# Minibinder design review: L-dopachrome isomerase

The target was L-dopachrome isomerase from Dikarya.

Target sequence: MPFLELLTNATLSREQSKELALSLSKTASEILRKPEALISVRVQANEVLTFAGTHDPCFQLRITSLGNLKPDNTILFSKAFADFLKIKIGVENDRGYIVFSDPGYKGTTGAELWGSKHE

Starting binder: DRLRLLRETPDGRYVAYEDKDGRVYYIVEEPDATALAVVMPDGEFVDMFHPTRAAAEAAASRIAGAPIN

A model of the two together, with the target as the first chain:
Amino acid sequence: MPFLELLTNATLSREQSKELALSLSKTASEILRKPEALISVRVQANEVLTFAGTHDPCFQLRITSLGNLKPDNTILFSKAFADFLKIKIGVENDRGYIVFSDPGYKGTTGAELWGSKHE
Amino acid sequence: DRLRLLRETPDGRYVAYEDKDGRVYYIVEEPDATALAVVMPDGEFVDMFHPTRAAAEAAASRIAGAPIN
């Protein structure tokens, strides 16, 4: 059940935000390889947001998804999402954080994930 | 002290470090940026991009409160 929450200080009209939410939903289905029927997207544009101490255009994208989060996968997903946001709202890909959470995932360190997959 | 090296590819473009609190810092050089993925002990992944490898390493050191080297 992927939940996507986008927060940005980019200026969008209400209609542009609605269009972005639908585009992001479709793109998230392709990137995460999850049926779009299971995806929910929230877009909060026009917010007060800083990154690295400035109000220059930036974003925060939180993605909650079950069963497909691994270090190698998240970097690929993050590149695809950041590229999408650069195209759609003009925010540079080094001006934001992308956070992934798997609610069924607990107590595993990154070392255990990395070691077991790449040894 | 220092971040503990967990793994490095022979060309050094993929590296993983661990801090004393169990966070893992995954640094991957891409053609147009360097990715930093910070894996929290509870399983959250915080991904960000930096213009250079040095910037990504500085960010990891700042988050960890410890040097890489």
């Amino acid at each position: 059940m992927p939940f996507l929450e986008l927060l940005t200080n980019a200026t969008l009209s209400r209609e542009q935000s609605k269009e972005l939410a639908l585009s992001l939903s479709k793109t998230a289905s392709e990137i995460l390889r999850k049926p779009e029927a299971l995806i929910s997207v929230r877009v909060q544009a026009n917010e007060v947001l800083t990154f690295a101490g400035t109000h220059d255009p930036c974003f925060q994208l939180r993605i909650t998804s079950l069963g497909n989060l691994k270090p190698d996968n998240t970097i690929l997903f993050s590149k695809a999402f950041a590229d999408f946001l650069k195209i759609k709202i003009g925010v540079e890909n080094d001006r934001g954080y992308i956070v992934f959470s798997d609610p069924g995932y607990k107590g595993t360190t990154g070392a255990e994930l990395w070691g077991s997959k790449h040894e | 002290d220092r971040l503990r090296l967990l793994r490095e590819t022979p060309d050094g473009r993929y590296v993983a470090y661990e801090d004393k609190d169990g966070r893992v810092y995954y640094i991957v050089e891409e053609p147009d940026a360097t990715a930093l993925a910070v894996v929290m002990p509870d399983g959250e992944f915080v991904d960000m991009f930096h213009p250079t490898r040095a910037a990504a390493e500085a960010a990891a050191s700042r988050i960890a409160g410890a040097p890489i080297n």

All structures and binding outcomes described here were predicted computationally, not measured.

## V46->M

Binder V46, in strand 5, lay against target Y97 and V99. The sequence containing V46->M was predicted to bind more loosely than the starting design, which remained the reference. No reliable bound arrangement emerged, so contacts could not explain the loss. Valine's short, branched side chain may have suited this strand better than a long, flexible one.

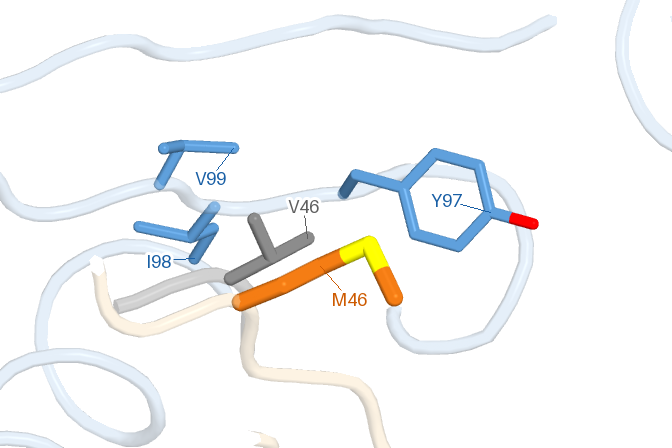
V46->M beside target Y97, I98 and V99, with the old side chain gray, the new one orange and target residues blue. Each close-up shows one of several predicted models, with close polar atoms joined by dashes; the description keeps to bonds found in a majority of the models.

## D47->F

Binder D47, in strand 5, hydrogen-bonded to target T74, S78 and the I75 backbone, touched F100, and paired backbones with I98. The computed verdict on D47->F was strongly destabilizing for binding. The design could not be placed on the target with confidence. Phenylalanine cannot form those side-chain hydrogen bonds, and its ring may also have been too large.

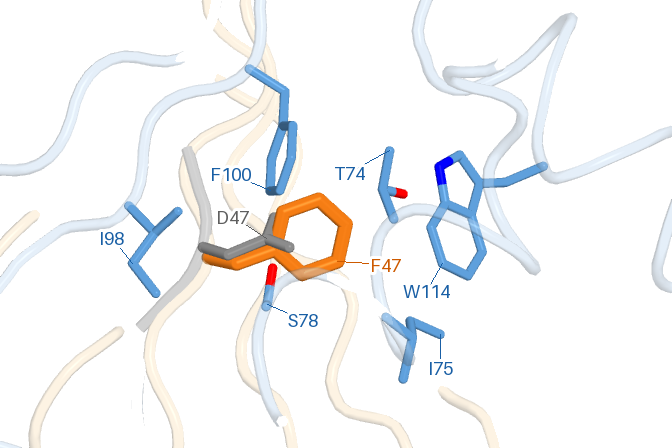
D47->F among target T74, I75, S78, I98 and F100.

## L6->Y

Binder L6, in strand 1, touched target A111. For the L6->Y variant, predicted affinity stayed about level with the reference, and leucine was retained. Tyrosine kept the contact and added a hydrogen bond to the A111 backbone, which perhaps only replaced a bond to water.

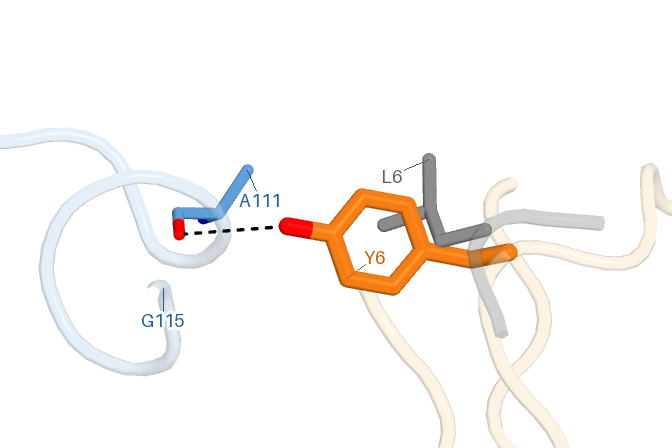
L6->Y near target A111 and G115.

## E44->N

Binder E44, in strand 5, formed a salt bridge with target R62 and rested against S101. The sequence containing E44->N was expected to bind more loosely than the reference and was set aside. Its bound position was uncertain. A shorter, neutral amide cannot make the salt bridge, on which this version of the interface may have depended.

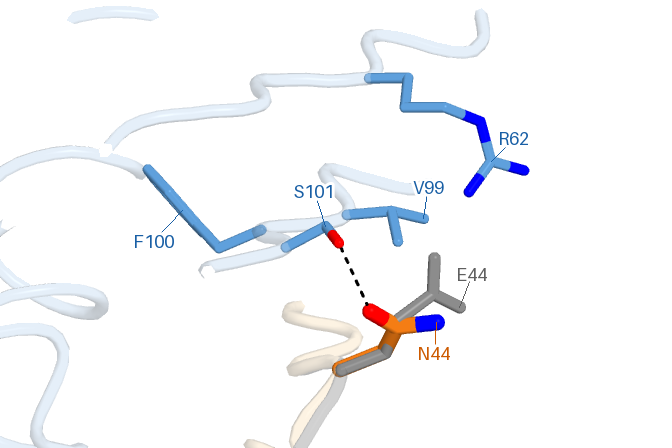
E44->N beside target R62, V99, F100 and S101.

## Y26->F

Binder Y26, in strand 3, leaned on target P71 and W114. The replacement Y26->F was computed to be roughly neutral for binding and was not kept. Phenylalanine held on to P71 but not W114, and binder E44 lost touch with target S101. Neither those contacts nor the hydroxyl seemed to contribute much.

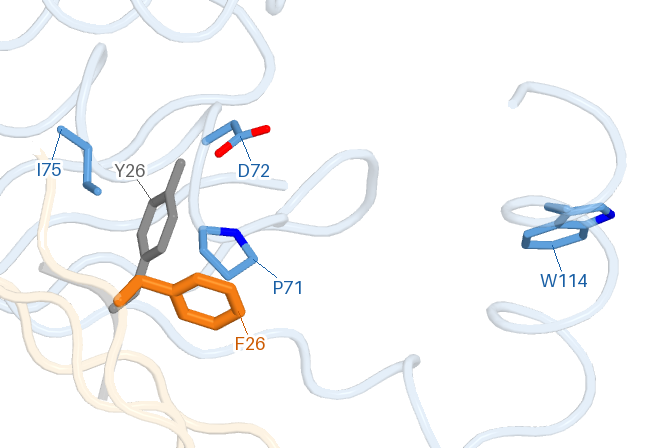
Y26->F with target P71, D72, I75 and W114.

## D47->H

This design put histidine in place of binder D47, the hydrogen-bonding partner of target T74, S78 and the I75 backbone. For the D47->H variant, predicted affinity rose, and it became the reference.

Histidine kept the bonds to target T74 and S78 and the backbone pairing with I98. It gave up the bond to I75 but packed against both I75 and I98. Elsewhere, binder Y14, F45 and F49 reached target I75, Y105 and N93, respectively, while binder A35 and A37 left target I75 and binder E44 left target S101. Histidine probably offered a ring's packing surface along with the polarity that phenylalanine lacked.

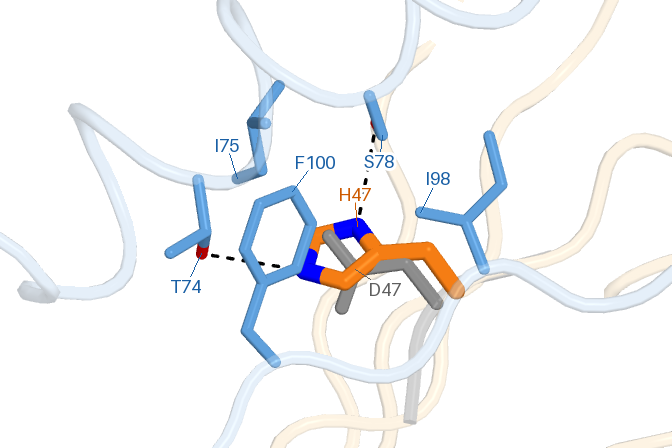
D47->H among target T74, I75, S78, I98 and F100.

## E44->D

In the new reference, binder E44 still paired with target R62. The sequence containing E44->D was predicted to bind more loosely, so glutamate stayed. Aspartate preserved the salt bridge and hydrogen-bonded to target S101, and binder V39 gained contact with target G110. These contacts did not explain the decline, though charge alone was apparently insufficient.

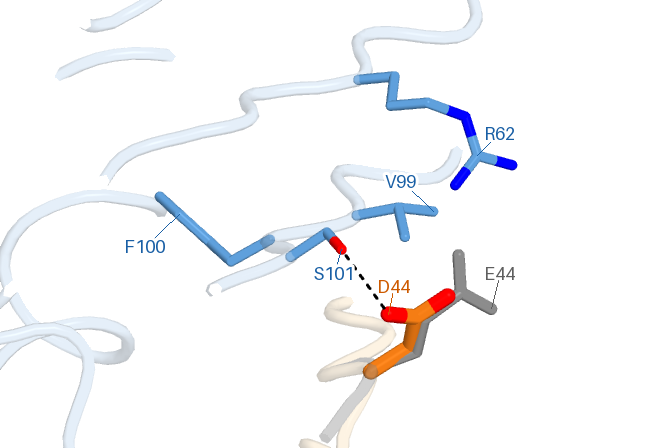
E44->D beside target R62, V99, F100 and S101.

## M48->F

Binder M48, in strand 5, rested on target Y97. In the prediction, M48->F was severely destabilizing for binding, and it was dropped. No dependable complex was obtained. A rigid aromatic ring may have failed to fit where an aliphatic chain could adapt.

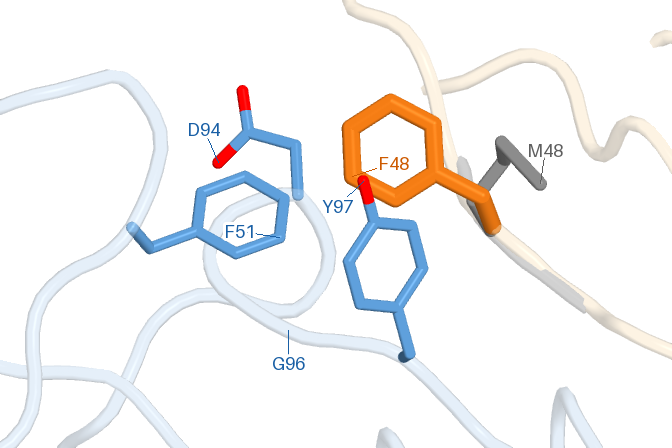
M48->F near target F51, D94, G96 and Y97.

## E30->F

Binder E30, in strand 3, lay against target K79. For the E30->F variant, predicted affinity rose sharply, and the replacement joined D47->H in the reference.

The ring covered target I75 and L76 as well as K79. Binder A37 regained target I75 as binder Y14 lost it, and binder H47 lost its hydrogen bond to target S78. Binder D32 formed a salt bridge with target K79, although it also approached the like-charged D83. Burying more of the target helix's nonpolar surface was the likely benefit, perhaps helped by the new charge pair.

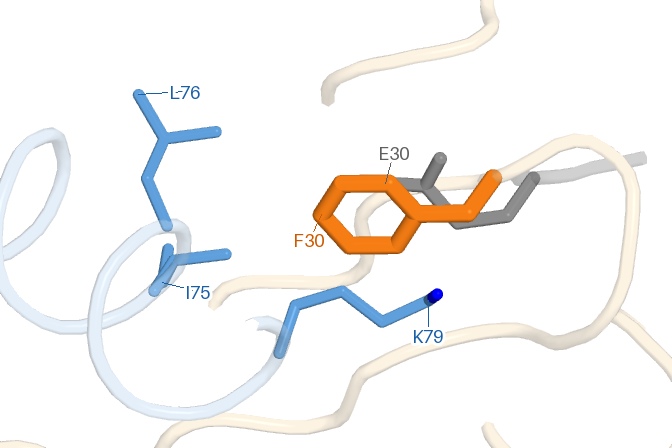
E30->F against target I75, L76 and K79.

## R7->W

Binder R7, in strand 1, now formed a salt bridge with target D72 and touched W114. The sequence containing R7->W was modelled as binding more loosely than the reference and was not adopted. Tryptophan contacted target W114 and H118 and hydrogen-bonded to the W114 backbone, and binder Y26 also reached W114. However, both the salt bridge and binder Y14's contact with target D72 disappeared. Accommodating the bulky ring may have cost more than its contacts returned.

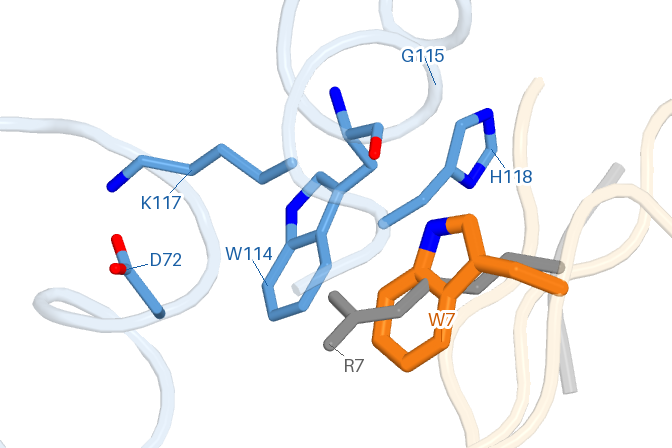
R7->W near target D72, W114 and H118.

## F49->Y

Binder F49, in strand 5, sat against target S78, K79, A82 and N93. The computed verdict on F49->Y was destabilizing for binding, leaving the reference unchanged. Tyrosine hydrogen-bonded to target S78 and the backbones of I75 and K79 but no longer touched A82, and binder Y14 lost target D72. The new bonds possibly failed to repay the cost of taking a hydroxyl out of water.

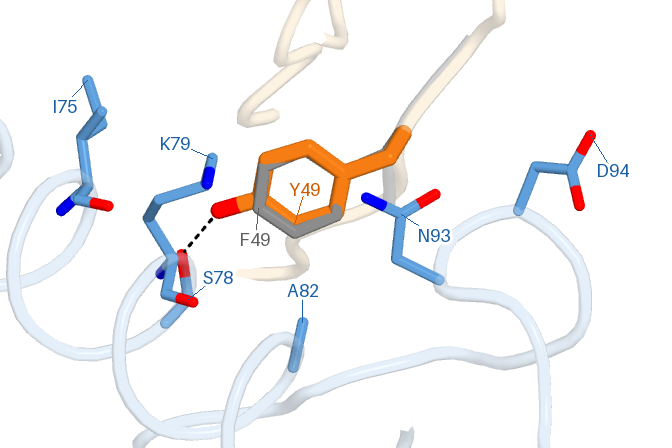
F49->Y among target I75, S78, K79, A82 and N93.

## F45->Q

Binder F45, in strand 5, contacted target L69, T74, F100 and Y105 and paired backbones with F100. For the F45->Q variant, predicted affinity climbed far above the reference, and this design took its place.

Glutamine hydrogen-bonded to target T74 and the L69 backbone while keeping the packing against T74 and F100 and the backbone pairing. Binder V46 gained target Y97, and binder H47 traded a bond to the target T74 backbone for one to S78. Binder Y14 and V24 lost their packing against target D72 and G110, respectively. The amide probably satisfied polar groups that phenylalanine could only cover, and may have seated the strand better.

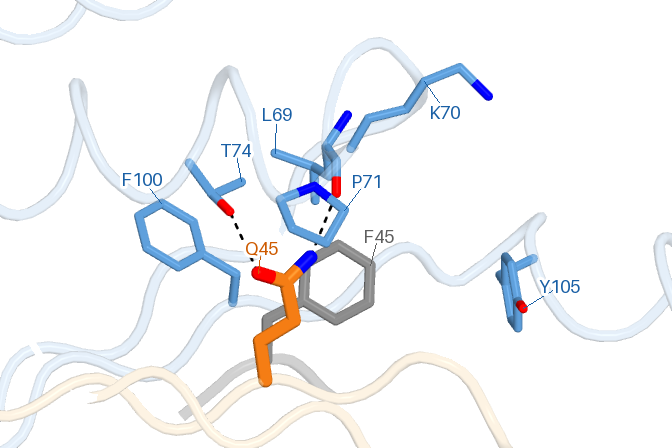
F45->Q among target L69, T74, F100 and Y105.

## R7->A

At this point, binder R7 engaged the target only through its salt bridge with D72. The sequence containing R7->A was predicted to bind about as tightly as the reference, which kept arginine. Alanine made no lasting contact with the target. The salt bridge therefore looked dispensable here, suggesting that tryptophan's earlier penalty owed more to bulk than to lost charge.

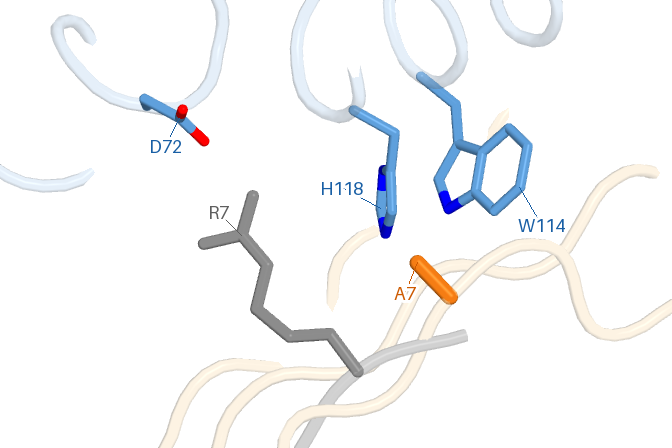
R7->A near target D72, W114 and H118.

## E44->N with F30, Q45 and H47 in place

Binder E44 paired with target R62 and now also touched V99. This time E44->N was computed to be about neutral for binding, and it was not carried forward. Asparagine exchanged those contacts for a hydrogen bond to target S101. The same replacement had set back the starting design, so the intervening changes may have reduced reliance on glutamate.

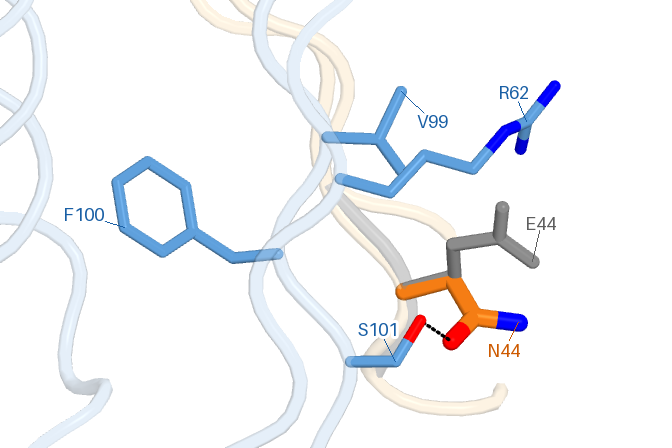
E44->N beside target R62, V99, F100 and S101.

## M48->L

Binder M48 still lay on target Y97. For the M48->L variant, predicted affinity stayed close to the reference, and methionine remained. Leucine reached target F51 and D94 as well as Y97, without evident benefit. The site seemed to accept aliphatic side chains more readily than phenylalanine, although that had been tried in an earlier reference.

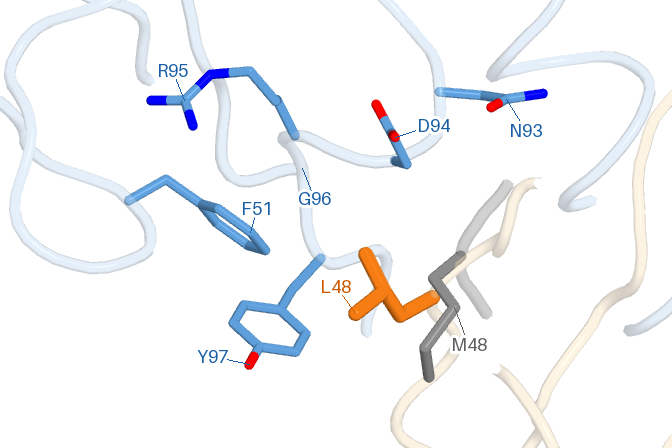
M48->L near target F51, D94 and Y97.

## R62->E

The binder's own R62, in its helix, had no persistent contact with the target. The sequence containing R62->E was expected to bind with essentially unchanged tightness, and the reference stood. Glutamate also stayed clear of the target, which probably explained why reversing the charge mattered so little.

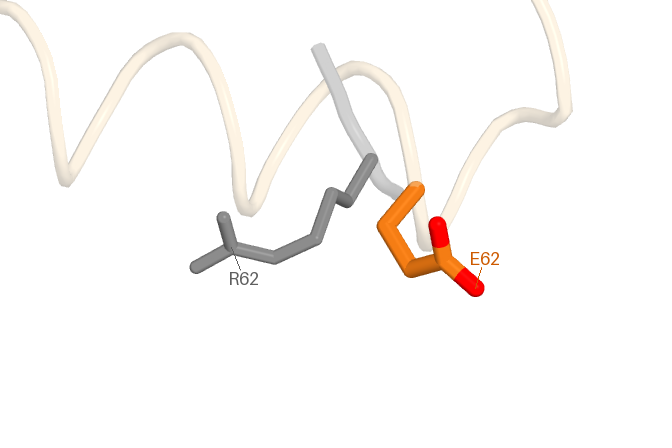
Binder R62->E, with no target residue close enough to be drawn.

## The design with E30->F/F45->Q/D47->H

The best design overall carried E30->F/F45->Q/D47->H. It was predicted to bind far better than the start, with a confidently modelled interface.

Final binder: DRLRLLRETPDGRYVAYEDKDGRVYYIVEFPDATALAVVMPDGEQVHMFHPTRAAAEAAASRIAGAPIN

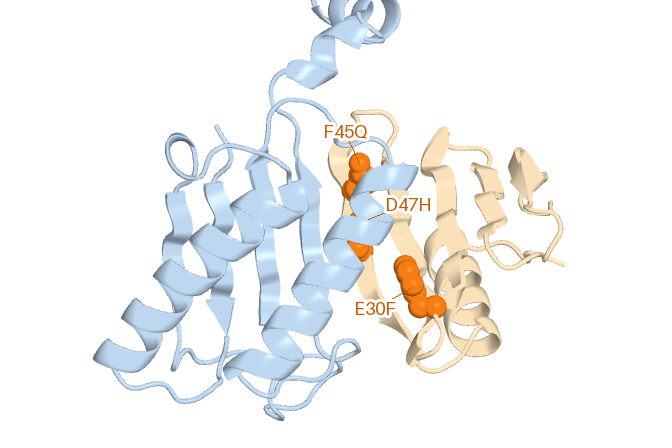
The whole final complex, with the target pale blue, the binder pale orange and the side chains of E30->F/F45->Q/D47->H as orange spheres.

## What the predictions favored

The predictions favored a binder whose strand 5 paired backbones with target I98 and F100 while its sheet covered the neighboring target helix. Binder positions 45 and 47 did best with side chains that could both pack and hydrogen-bond: glutamine toward target L69 and T74, and histidine toward target S78.

Around these, the preference was for nonpolar groups. It included phenylalanine at binder position 30, over target I75, L76 and K79, and at 49, beside target A82. Facing target Y97, valine suited binder position 46, and methionine or leucine suited 48. Glutamate was the safest choice at binder position 44, opposite target R62, although asparagine matched it in the final background.

The binder replacements to avoid were, above all, phenylalanine at 47 or 48, followed by methionine at 46, aspartate at 44, tyrosine at 49 and tryptophan at 7. Extra contacts with the target's C-terminal stretch, from A111 to H118, brought no predicted gain.